A binder to this site on the HTH gntR-type domain-containing protein has two kinds of chemistry to satisfy. Hydrophobic and aromatic side chains offer a surface to bury, while the polar and acidic groups beside them need new hydrogen-bond partners when they give up water. The binder here is a nanobody, and both chains are numbered sequentially, without an antibody numbering scheme.

Target sequence: MKDDGRPLFLRIAEQVENSIVDGTLATEAQVPSTNELAAFHRINPATAAKGVNQLVTDGILYKKRGIGMFVAEGARERLLERRRESFARQYLAPLMAEADKLGLAADELKKMIDGWGDRT

Starting nanobody: QLQLVESGGGLVQAGGSLRLSCTASGFDYSYGWFRQGPGKEREFVASIVLLYSGTYYADSVKGRFTISRDNAKNTLYLQMNSLKSEDTAVYYCAASRDWYAYSIRFYAYWGKGTRVTVSS

Predicted structure:
């Protein structure tokens, strides 16, 4: 797991979310325990627990008492909807602000986007 | 440095079998096989996600291909049975530092590929 300056518990939560969005963790799949996540990432179990409990609070995961945590029905769809709703604020707005600073016109930005898939 | 070296490609008749190998020393990562057929985009074939102890397959190869790993040899395998002409492609071994099975963009490390040709 890469250090990107965010709190560890948020990075753990995001990694589980990405596994759900990717389809690696299907609906009703059991999520690795907090101890397994902590051991794999070499982090404090309390930090791993905080990350996954955030997802339980958000309704993305649910707990079966004495068994573990599971991907809630509809979790993938809710995650995708949330990410689409925040997409412009998180990515497009900063992009447009930087483009204004650089004097990039909208047509130039469109051309850069059209050509992005050709970069290696 | 992570190095991925594929081997085992070749010419095989339809209905036949072939086993691909990939040496991928020293990593606790997701590993996968991707392929690129003539005039086609590179596509997912199979993967192993160590954190989830899971194997994942494209629908087109389920039941015919088996991905496995020998941890003692740091070697990833793809056993390909009941081969079809549409399986003709360059096969790439890939690795990711993340735990996502399917999405090609999460695989950052790639071998040079090994060619598989299935003749009728």
């Amino acid at each position: 797991m890469k250090d990107d300056g965010r709190p560890l518990f948020l990075r753990i939560a995001e990694q589980v979310e990405n596994s759900i969005v990717d389809g690696t963790l299907a609906t009703e799949a059991q999520v690795p325990s907090t101890n397994e996540l902590a051991a794999f990432h070499r982090i404090n179990p309390a930090t791993a627990a905080k990350g996954v409990n955030q997802l339980v609070t958000d309704g993305i995961l649910y707990k079966k008492r004495g068994i573990g945590m599971f991907v809630a029905e509809g979790a993938r769809e809710r995650l995708l909807e949330r990410r689409r709703e925040s997409f412009a604020r998180q990515y497009l707005a900063p992009l447009m602000a930087e483009a204004d600073k650089l004097g990039l016109a909208a047509d130039e930005l469109k051309k850069m986007i059209d050509g992005w898939g050709d970069r290696t | 440095q992570l190095q991925l070296v594929e081997s085992g490609g070749g010419l095989v008749q339809a209905g036949g079998s072939l086993r691909l190998s990939c040496t991928a020393s020293g990593f606790d990562y997701s590993y996968g096989w991707f392929r690129q057929g003539p005039g086609k985009e590179r596509e997912f074939v199979a993967s192993i996600v160590l954190l989830y102890s899971g194997t994942y397959y494209a629908d087109s190869v389920k039941g015919r291909f088996t991905i496995s790993r020998d941890n003692a040899k740091n070697t990833l395998y793809l056993q390909m049975n009941s081969l079809k002409s549409e399986d003709t492609a360059v096969y790439y071994c890939a690795a990711s530092r993340d735990w996502y099975a399917y999405s090609i963009r999460f695989y950052a490390y790639w071998g040079k590929g090994t060619r598989v040709t299935v003749s009728s």

At the start, Leu51, Tyr52 and Tyr56, in and beside the nanobody's second binding loop (CDR2), meet a target surface that includes Thr24, Pro32 and Phe40. Residues 99 to 103 of its third loop (CDR3) lie mainly along the target's Gln15 to Thr24, a helix and the loop that follows it. Each candidate is made from the incumbent, the best design so far, and compared with it. All structures and shifts in binding are computed, with none measured.

## Candidate 1: position 97

Glutamate in place of Arg97 is predicted to leave binding about the same. The arginine has no steady partner on the target, whereas the glutamate forms a backbone-to-backbone hydrogen bond with the target's Met1. Such a bond requires no particular side chain and brings no evident advantage here, so the starting design remains the incumbent.

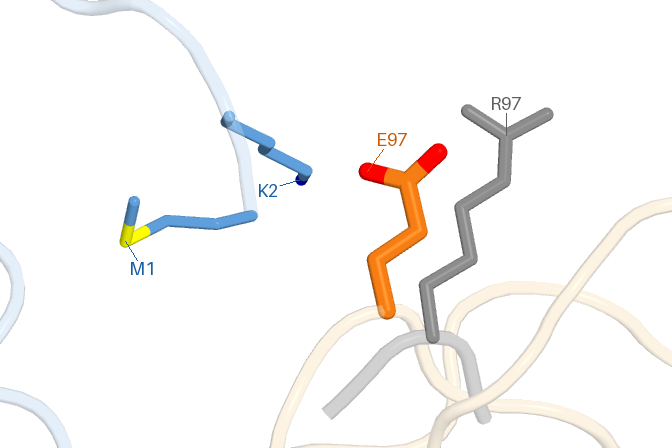
Glutamate (orange) in place of Arg97 (gray), with the target's Met1 and Lys2 in blue. These views use one predicted model apiece and draw its polar contacts as dashes; some don't hold up in repeat predictions, and the text doesn't count them.

## Candidate 2: position 100

Glutamine in place of Tyr100 is predicted to strengthen binding. The tyrosine hydrogen-bonds to the target's Asn18 and lies against Ser19 and Asp22. Glutamine still touches Asn18 and Asp22 but bonds to the backbone and side chain of Gln15, suggesting that a slim, flexible amide suits this polar helix face better than a ring.

Elsewhere, the binder's Tyr29 gains a hydrogen bond to the target's His41, and its Leu51 and Asp98 reach the target's Leu37 and Gln15, respectively. This candidate becomes the incumbent.

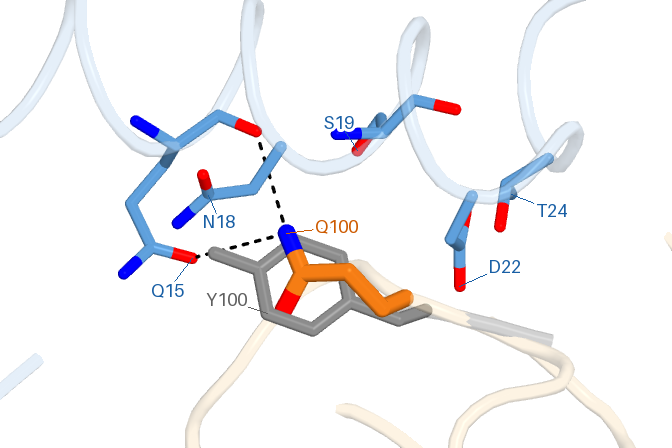
Glutamine in place of Tyr100, with the target's Gln15, Asn18, Ser19 and Asp22.

## Candidate 3: position 101

Methionine in place of Ala101 brings a large predicted loss. Alanine rests against the target's Thr24 while its backbone hydrogen-bonds to Asp22 and Thr24. So close an approach may leave no room for a long side chain, although the variant yields no reliable model to confirm this. Ala101 stays.

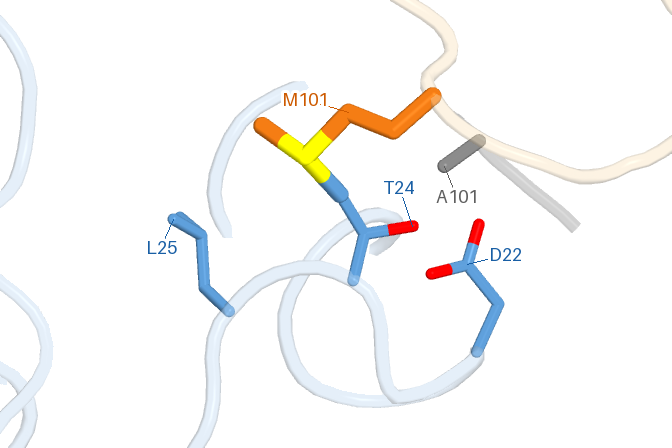
Methionine in place of Ala101, with the target's Asp22, Thr24 and Leu25.

## Candidate 4: positions 29 and 50

Isoleucine in place of Tyr29, together with phenylalanine in place of Leu50, is predicted to weaken binding greatly. In the incumbent, both residues touch the target's Phe40, and Tyr29, in the first binding loop, also hydrogen-bonds to the target's His41. One change removes a hydroxyl and the other adds bulk, but the variant cannot be placed with confidence and neither change can be blamed alone. Both are dropped.

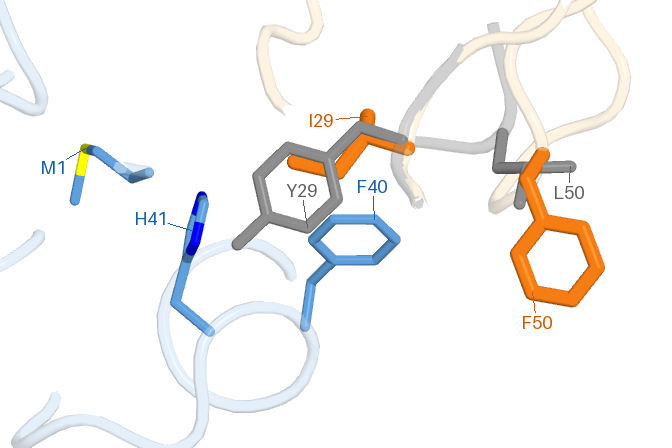
Isoleucine in place of Tyr29 and phenylalanine in place of Leu50, overlaid on the incumbent's pose beside the target's Met1, Phe40 and His41.

## Candidate 5: position 98

With glutamine in place of Asp98, predicted binding falls sharply. The aspartate sits against the target's Gln15 and hydrogen-bonds to it. Glutamine can also form hydrogen bonds, so aspartate's shorter reach or its charge may be what matters, though the variant's position on the target is uncertain. Asp98 is retained.

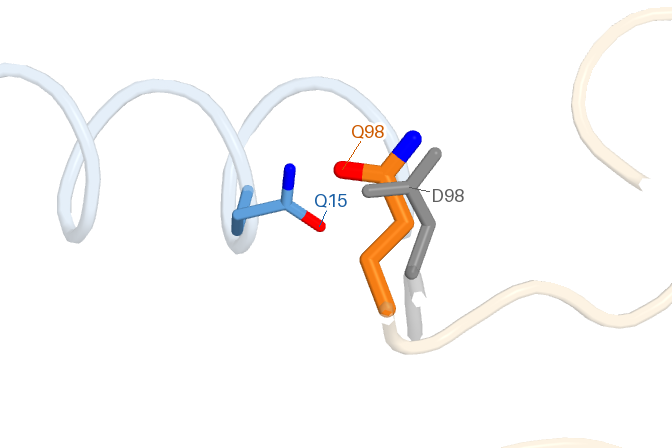
Glutamine in place of Asp98, overlaid on the incumbent's pose beside the target's Gln15.

## Candidate 6: position 52

Alanine in place of Tyr52 is predicted to impair binding severely. The tyrosine spreads across the target's Ser19, Thr24, Leu25 and Pro32 and hydrogen-bonds to Ser19. A methyl group can supply neither that coverage nor that bond, which plausibly explains why no dependable complex emerges. The incumbent stands.

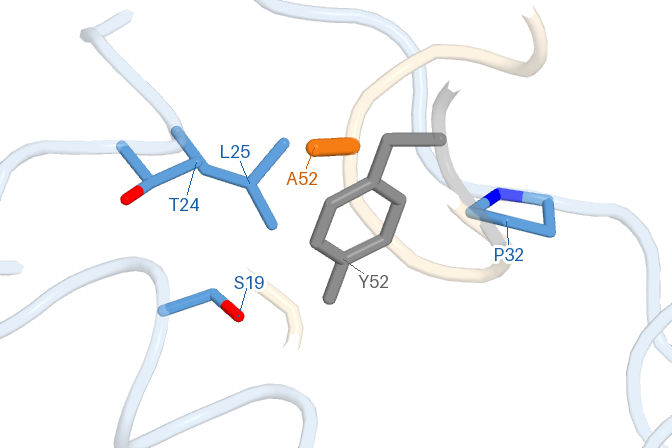
Alanine in place of Tyr52, with the target's Ser19, Thr24, Leu25 and Pro32.

## Candidate 7: position 50

Aspartate in place of Leu50 gives a predicted gain. Either side chain lies against the target's Phe40, and the binder's Tyr29 now loses its contacts with the target's Phe40 and His41. The contacts do not explain the improvement, but they suggest that position 50 need not be hydrophobic despite its aromatic neighbour. Asp50 joins Gln100 in the new incumbent.

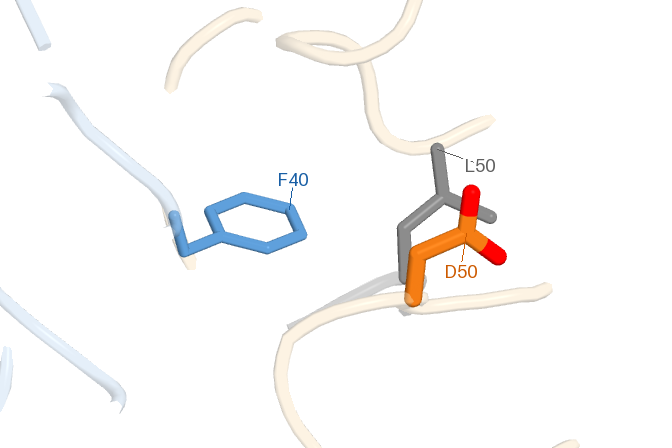
Aspartate in place of Leu50, with the target's Phe40.

## Candidate 8: position 52

Lysine in place of Tyr52 produces a large predicted loss. Lysine has length, but it lacks the flat ring that covers the target's Thr24, Leu25 and Pro32 and holds a hydroxyl toward Ser19. Burying its charge may also be costly, although the variant gives no trustworthy structure to inspect. Tyr52 is kept.

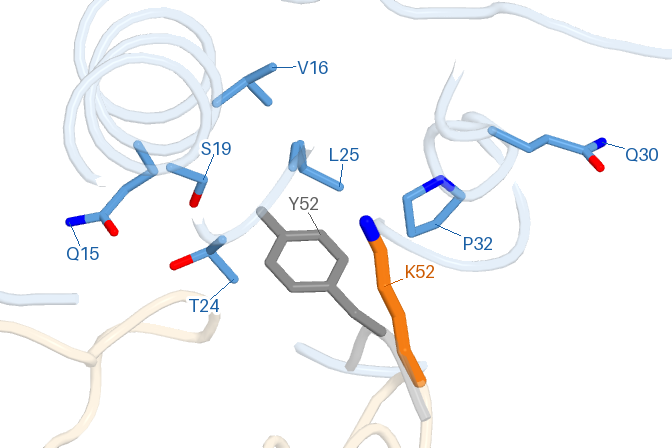
Lysine in place of Tyr52, overlaid on the incumbent's pose near the target's Ser19, Thr24, Leu25 and Pro32.

## Candidate 9: positions 100 and 102

Threonine in place of Gln100 and arginine in place of Tyr102 are together predicted to weaken binding markedly. In the incumbent, Gln100 hydrogen-bonds to the target's Gln15 and Ser19, while Tyr102 covers the target's Asp22, Gly23 and Thr24. Threonine may be too short for those bonds, and arginine may be a poor substitute for the ring. The bound arrangement is unresolved and the effects cannot be separated. Neither change is carried forward.

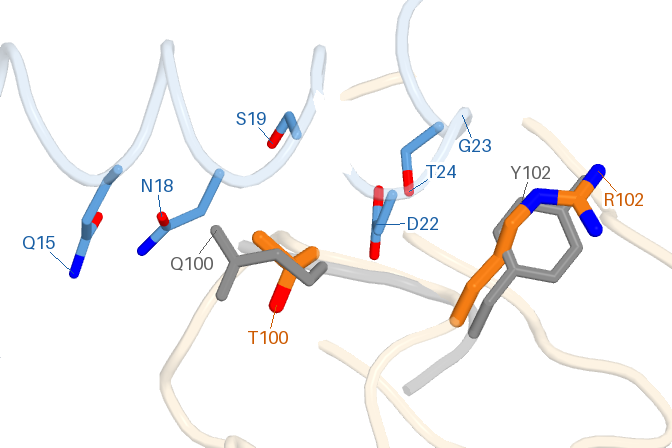
Threonine in place of Gln100 and arginine in place of Tyr102, with the target's Gln15, Ser19, Asp22, Gly23 and Thr24.

## Candidate 10: position 99

Leucine in place of Trp99 is predicted to impair binding greatly. Tryptophan lies among the target's helical residues Ile12, Gln15, Val16, Leu37 and His41, bonding to His41 through its side chain and to Gln15 and Ser19 through its backbone. Leucine keeps only the Ser19 bond and leans on Phe40 instead.

Binder positions 50, 51 and 97 also lose contacts, which suggests that the large indole ring helps seat the surrounding interface. Trp99 stays.

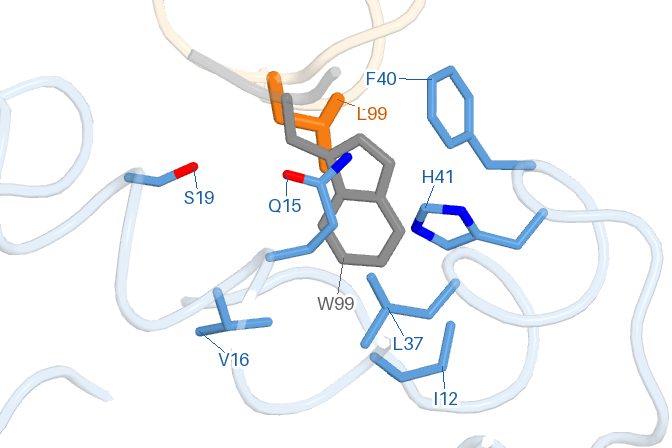
Leucine in place of Trp99, with the target's Ile12, Val16, Leu37, Phe40 and His41.

## Candidate 11: position 99

Tyrosine in place of Trp99 leads to a predicted loss. It preserves the hydrogen bonds to the target's Gln15, Ser19 and His41 and touches Phe40, but no longer reaches Ile12, Val16 or Leu37. The binder's Asp50 also parts from the target's Phe40. A polar aromatic ring apparently does more of tryptophan's job than leucine can, yet misses the hydrophobic patch. The incumbent is unchanged.

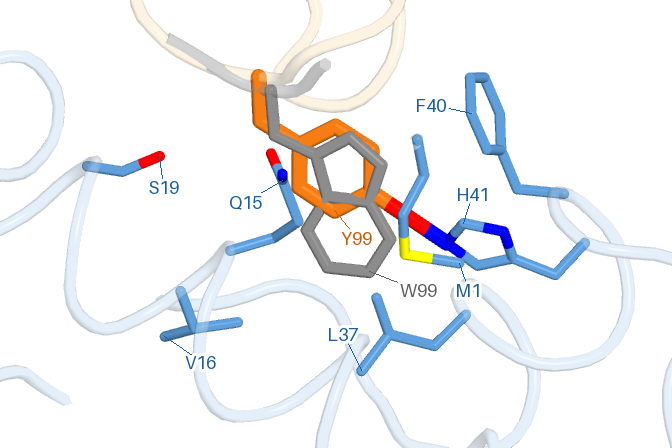
Tyrosine in place of Trp99, with the target's Gln15, Ser19, Leu37, Phe40 and His41.

## Candidate 12: positions 99 and 102

Combining leucine in place of Trp99 with serine in place of Tyr102 brings a steep predicted loss. Leucine touches only the target's Gln15 and Phe40. Serine merely grazes the target's Asp22, giving up tyrosine's backbone bond there and its cover of Gly23 and Thr24. Binder positions 50, 51 and 97 again lose contacts. Because Leu99 alone already carries a large predicted loss, serine's share is unknown. Both changes are discarded.

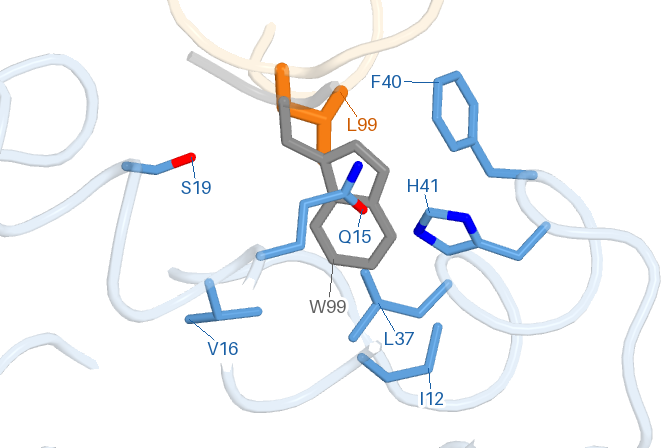
Leucine in place of Trp99, with the target's Gln15, Leu37, Phe40 and His41.

## Candidate 13: position 50

Glutamate in place of Asp50 makes little difference to predicted binding. The longer side chain keeps both the negative charge and the contact with the target's Phe40, so this position seems to tolerate either reach. The incumbent keeps Asp50.

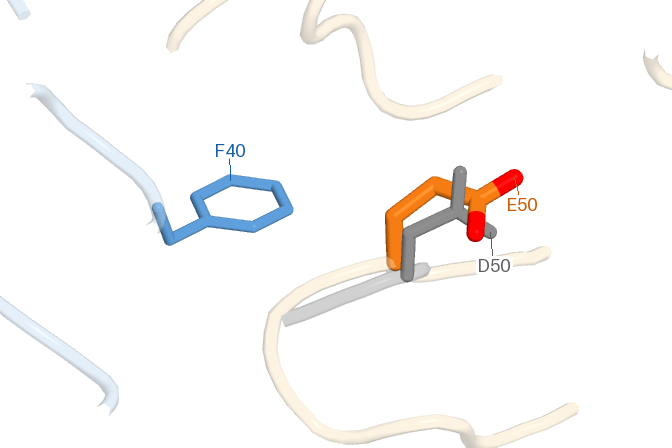
Glutamate in place of Asp50, with the target's Phe40.

## Candidate 14: positions 51 and 97

Isoleucine in place of Leu51, paired with glutamate in place of Arg97, is predicted to improve binding. Isoleucine, which branches closer to the backbone, stays against the target's Leu37 and Phe40 but leaves Pro32. Glutamate keeps the backbone bond to the target's Met1, which Arg97 also makes by this stage, and now lies against that residue as well.

Glu97 alone is neutral in the starting design, which hints at a role for isoleucine, but the background differs and the gain can be assigned only to the pair. Both enter the incumbent.

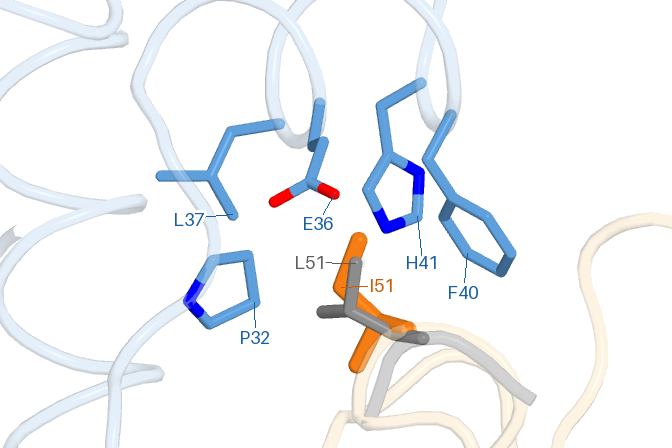
Isoleucine in place of Leu51, with the target's Pro32, Leu37 and Phe40.

## Candidate 15: position 52

Serine in place of Tyr52 is predicted to weaken binding drastically, and no convincing complex is obtained. Serine has a hydroxyl, but is probably too short to present it to the target's Ser19 or to cover Thr24, Leu25 and Pro32. Taken with alanine and lysine, it points to the importance of the ring. Tyr52 remains.

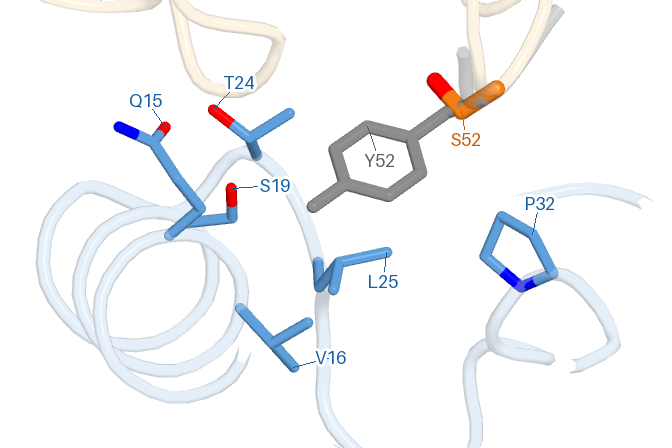
Serine in place of Tyr52, overlaid on the incumbent's pose near the target's Ser19, Thr24, Leu25 and Pro32.

## Candidate 16: position 100

For tryptophan in place of Gln100, the predicted loss is large. Glutamine's amide, which can both donate and accept hydrogen bonds, engages the target's Gln15 and Ser19. The indole offers only a donor and may crowd the helix, consistent with the preference for glutamine over tyrosine. Without a reliable model of the variant, this remains an inference. Gln100 is retained.

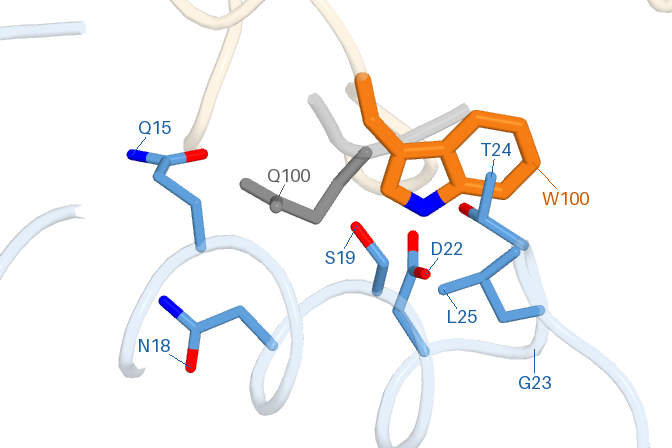
Tryptophan in place of Gln100, overlaid on the incumbent's pose near the target's Gln15, Asn18, Ser19 and Asp22.

## Candidate 17: position 103

Threonine in place of Ser103 leaves predicted binding essentially unchanged. In the incumbent, serine only brushes the target's Asp22, whereas threonine hydrogen-bonds to it through both backbone and side chain. These bonds may do little more than replace bonds to water. The change is not adopted.

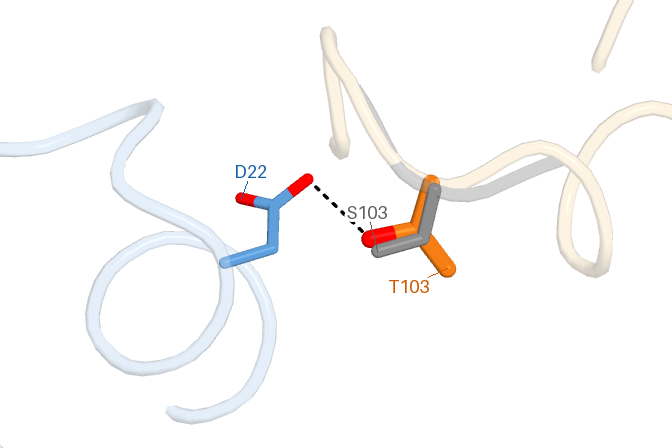
Threonine in place of Ser103, with the target's Asp22.

## What the target asks of a binder

The best design overall is candidate 14, which differs from the start by Asp50, Ile51, Glu97 and Gln100. It is predicted to bind far more strongly than the starting nanobody. Its confidently modelled interface also includes a salt bridge from the binder's Asp28 to the target's Arg42, and a contact between the binder's Phe106 and the target's Asn18.

Final nanobody: QLQLVESGGGLVQAGGSLRLSCTASGFDYSYGWFRQGPGKEREFVASIVDIYSGTYYADSVKGRFTISRDNAKNTLYLQMNSLKSEDTAVYYCAASEDWQAYSIRFYAYWGKGTRVTVSS

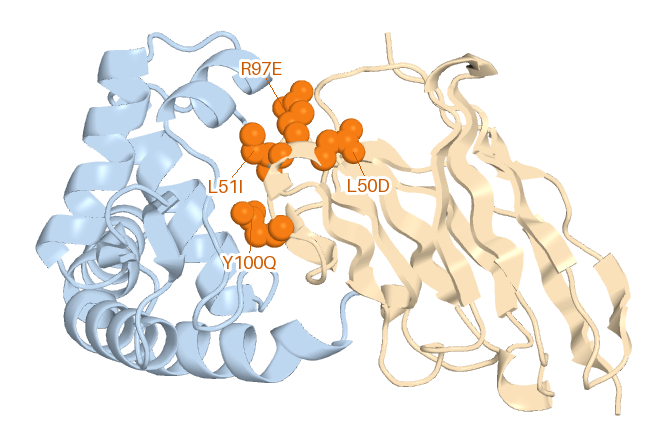
The whole final complex, with the target in pale blue, the binder in pale orange and the side chains that differ from the start as orange spheres.

The predictions favor two aromatic anchors on the binder: tryptophan at 99, reaching the target's Ile12, Val16, Leu37 and His41, and tyrosine at 52, covering the target's Thr24, Leu25 and Pro32 while bonding to Ser19. Along the polar helix face they favor aspartate at binder position 98 and glutamine at 100, followed by a small alanine at 101, where the backbone approaches the target closely. Tyrosine at 102 is worth keeping, though it is never changed alone.

Beside the target's Phe40, either acidic residue suits binder position 50, and hydrophobic isoleucine at 51 is favored in combination with glutamate at 97. The predictions argue against shrinking either anchor, exchanging Asp98 for a longer amide, or adding bulk at 100 or 101. They also caution against valuing a hydrogen bond for its own sake, since new ones at 97 or 103 alone bring no predicted gain.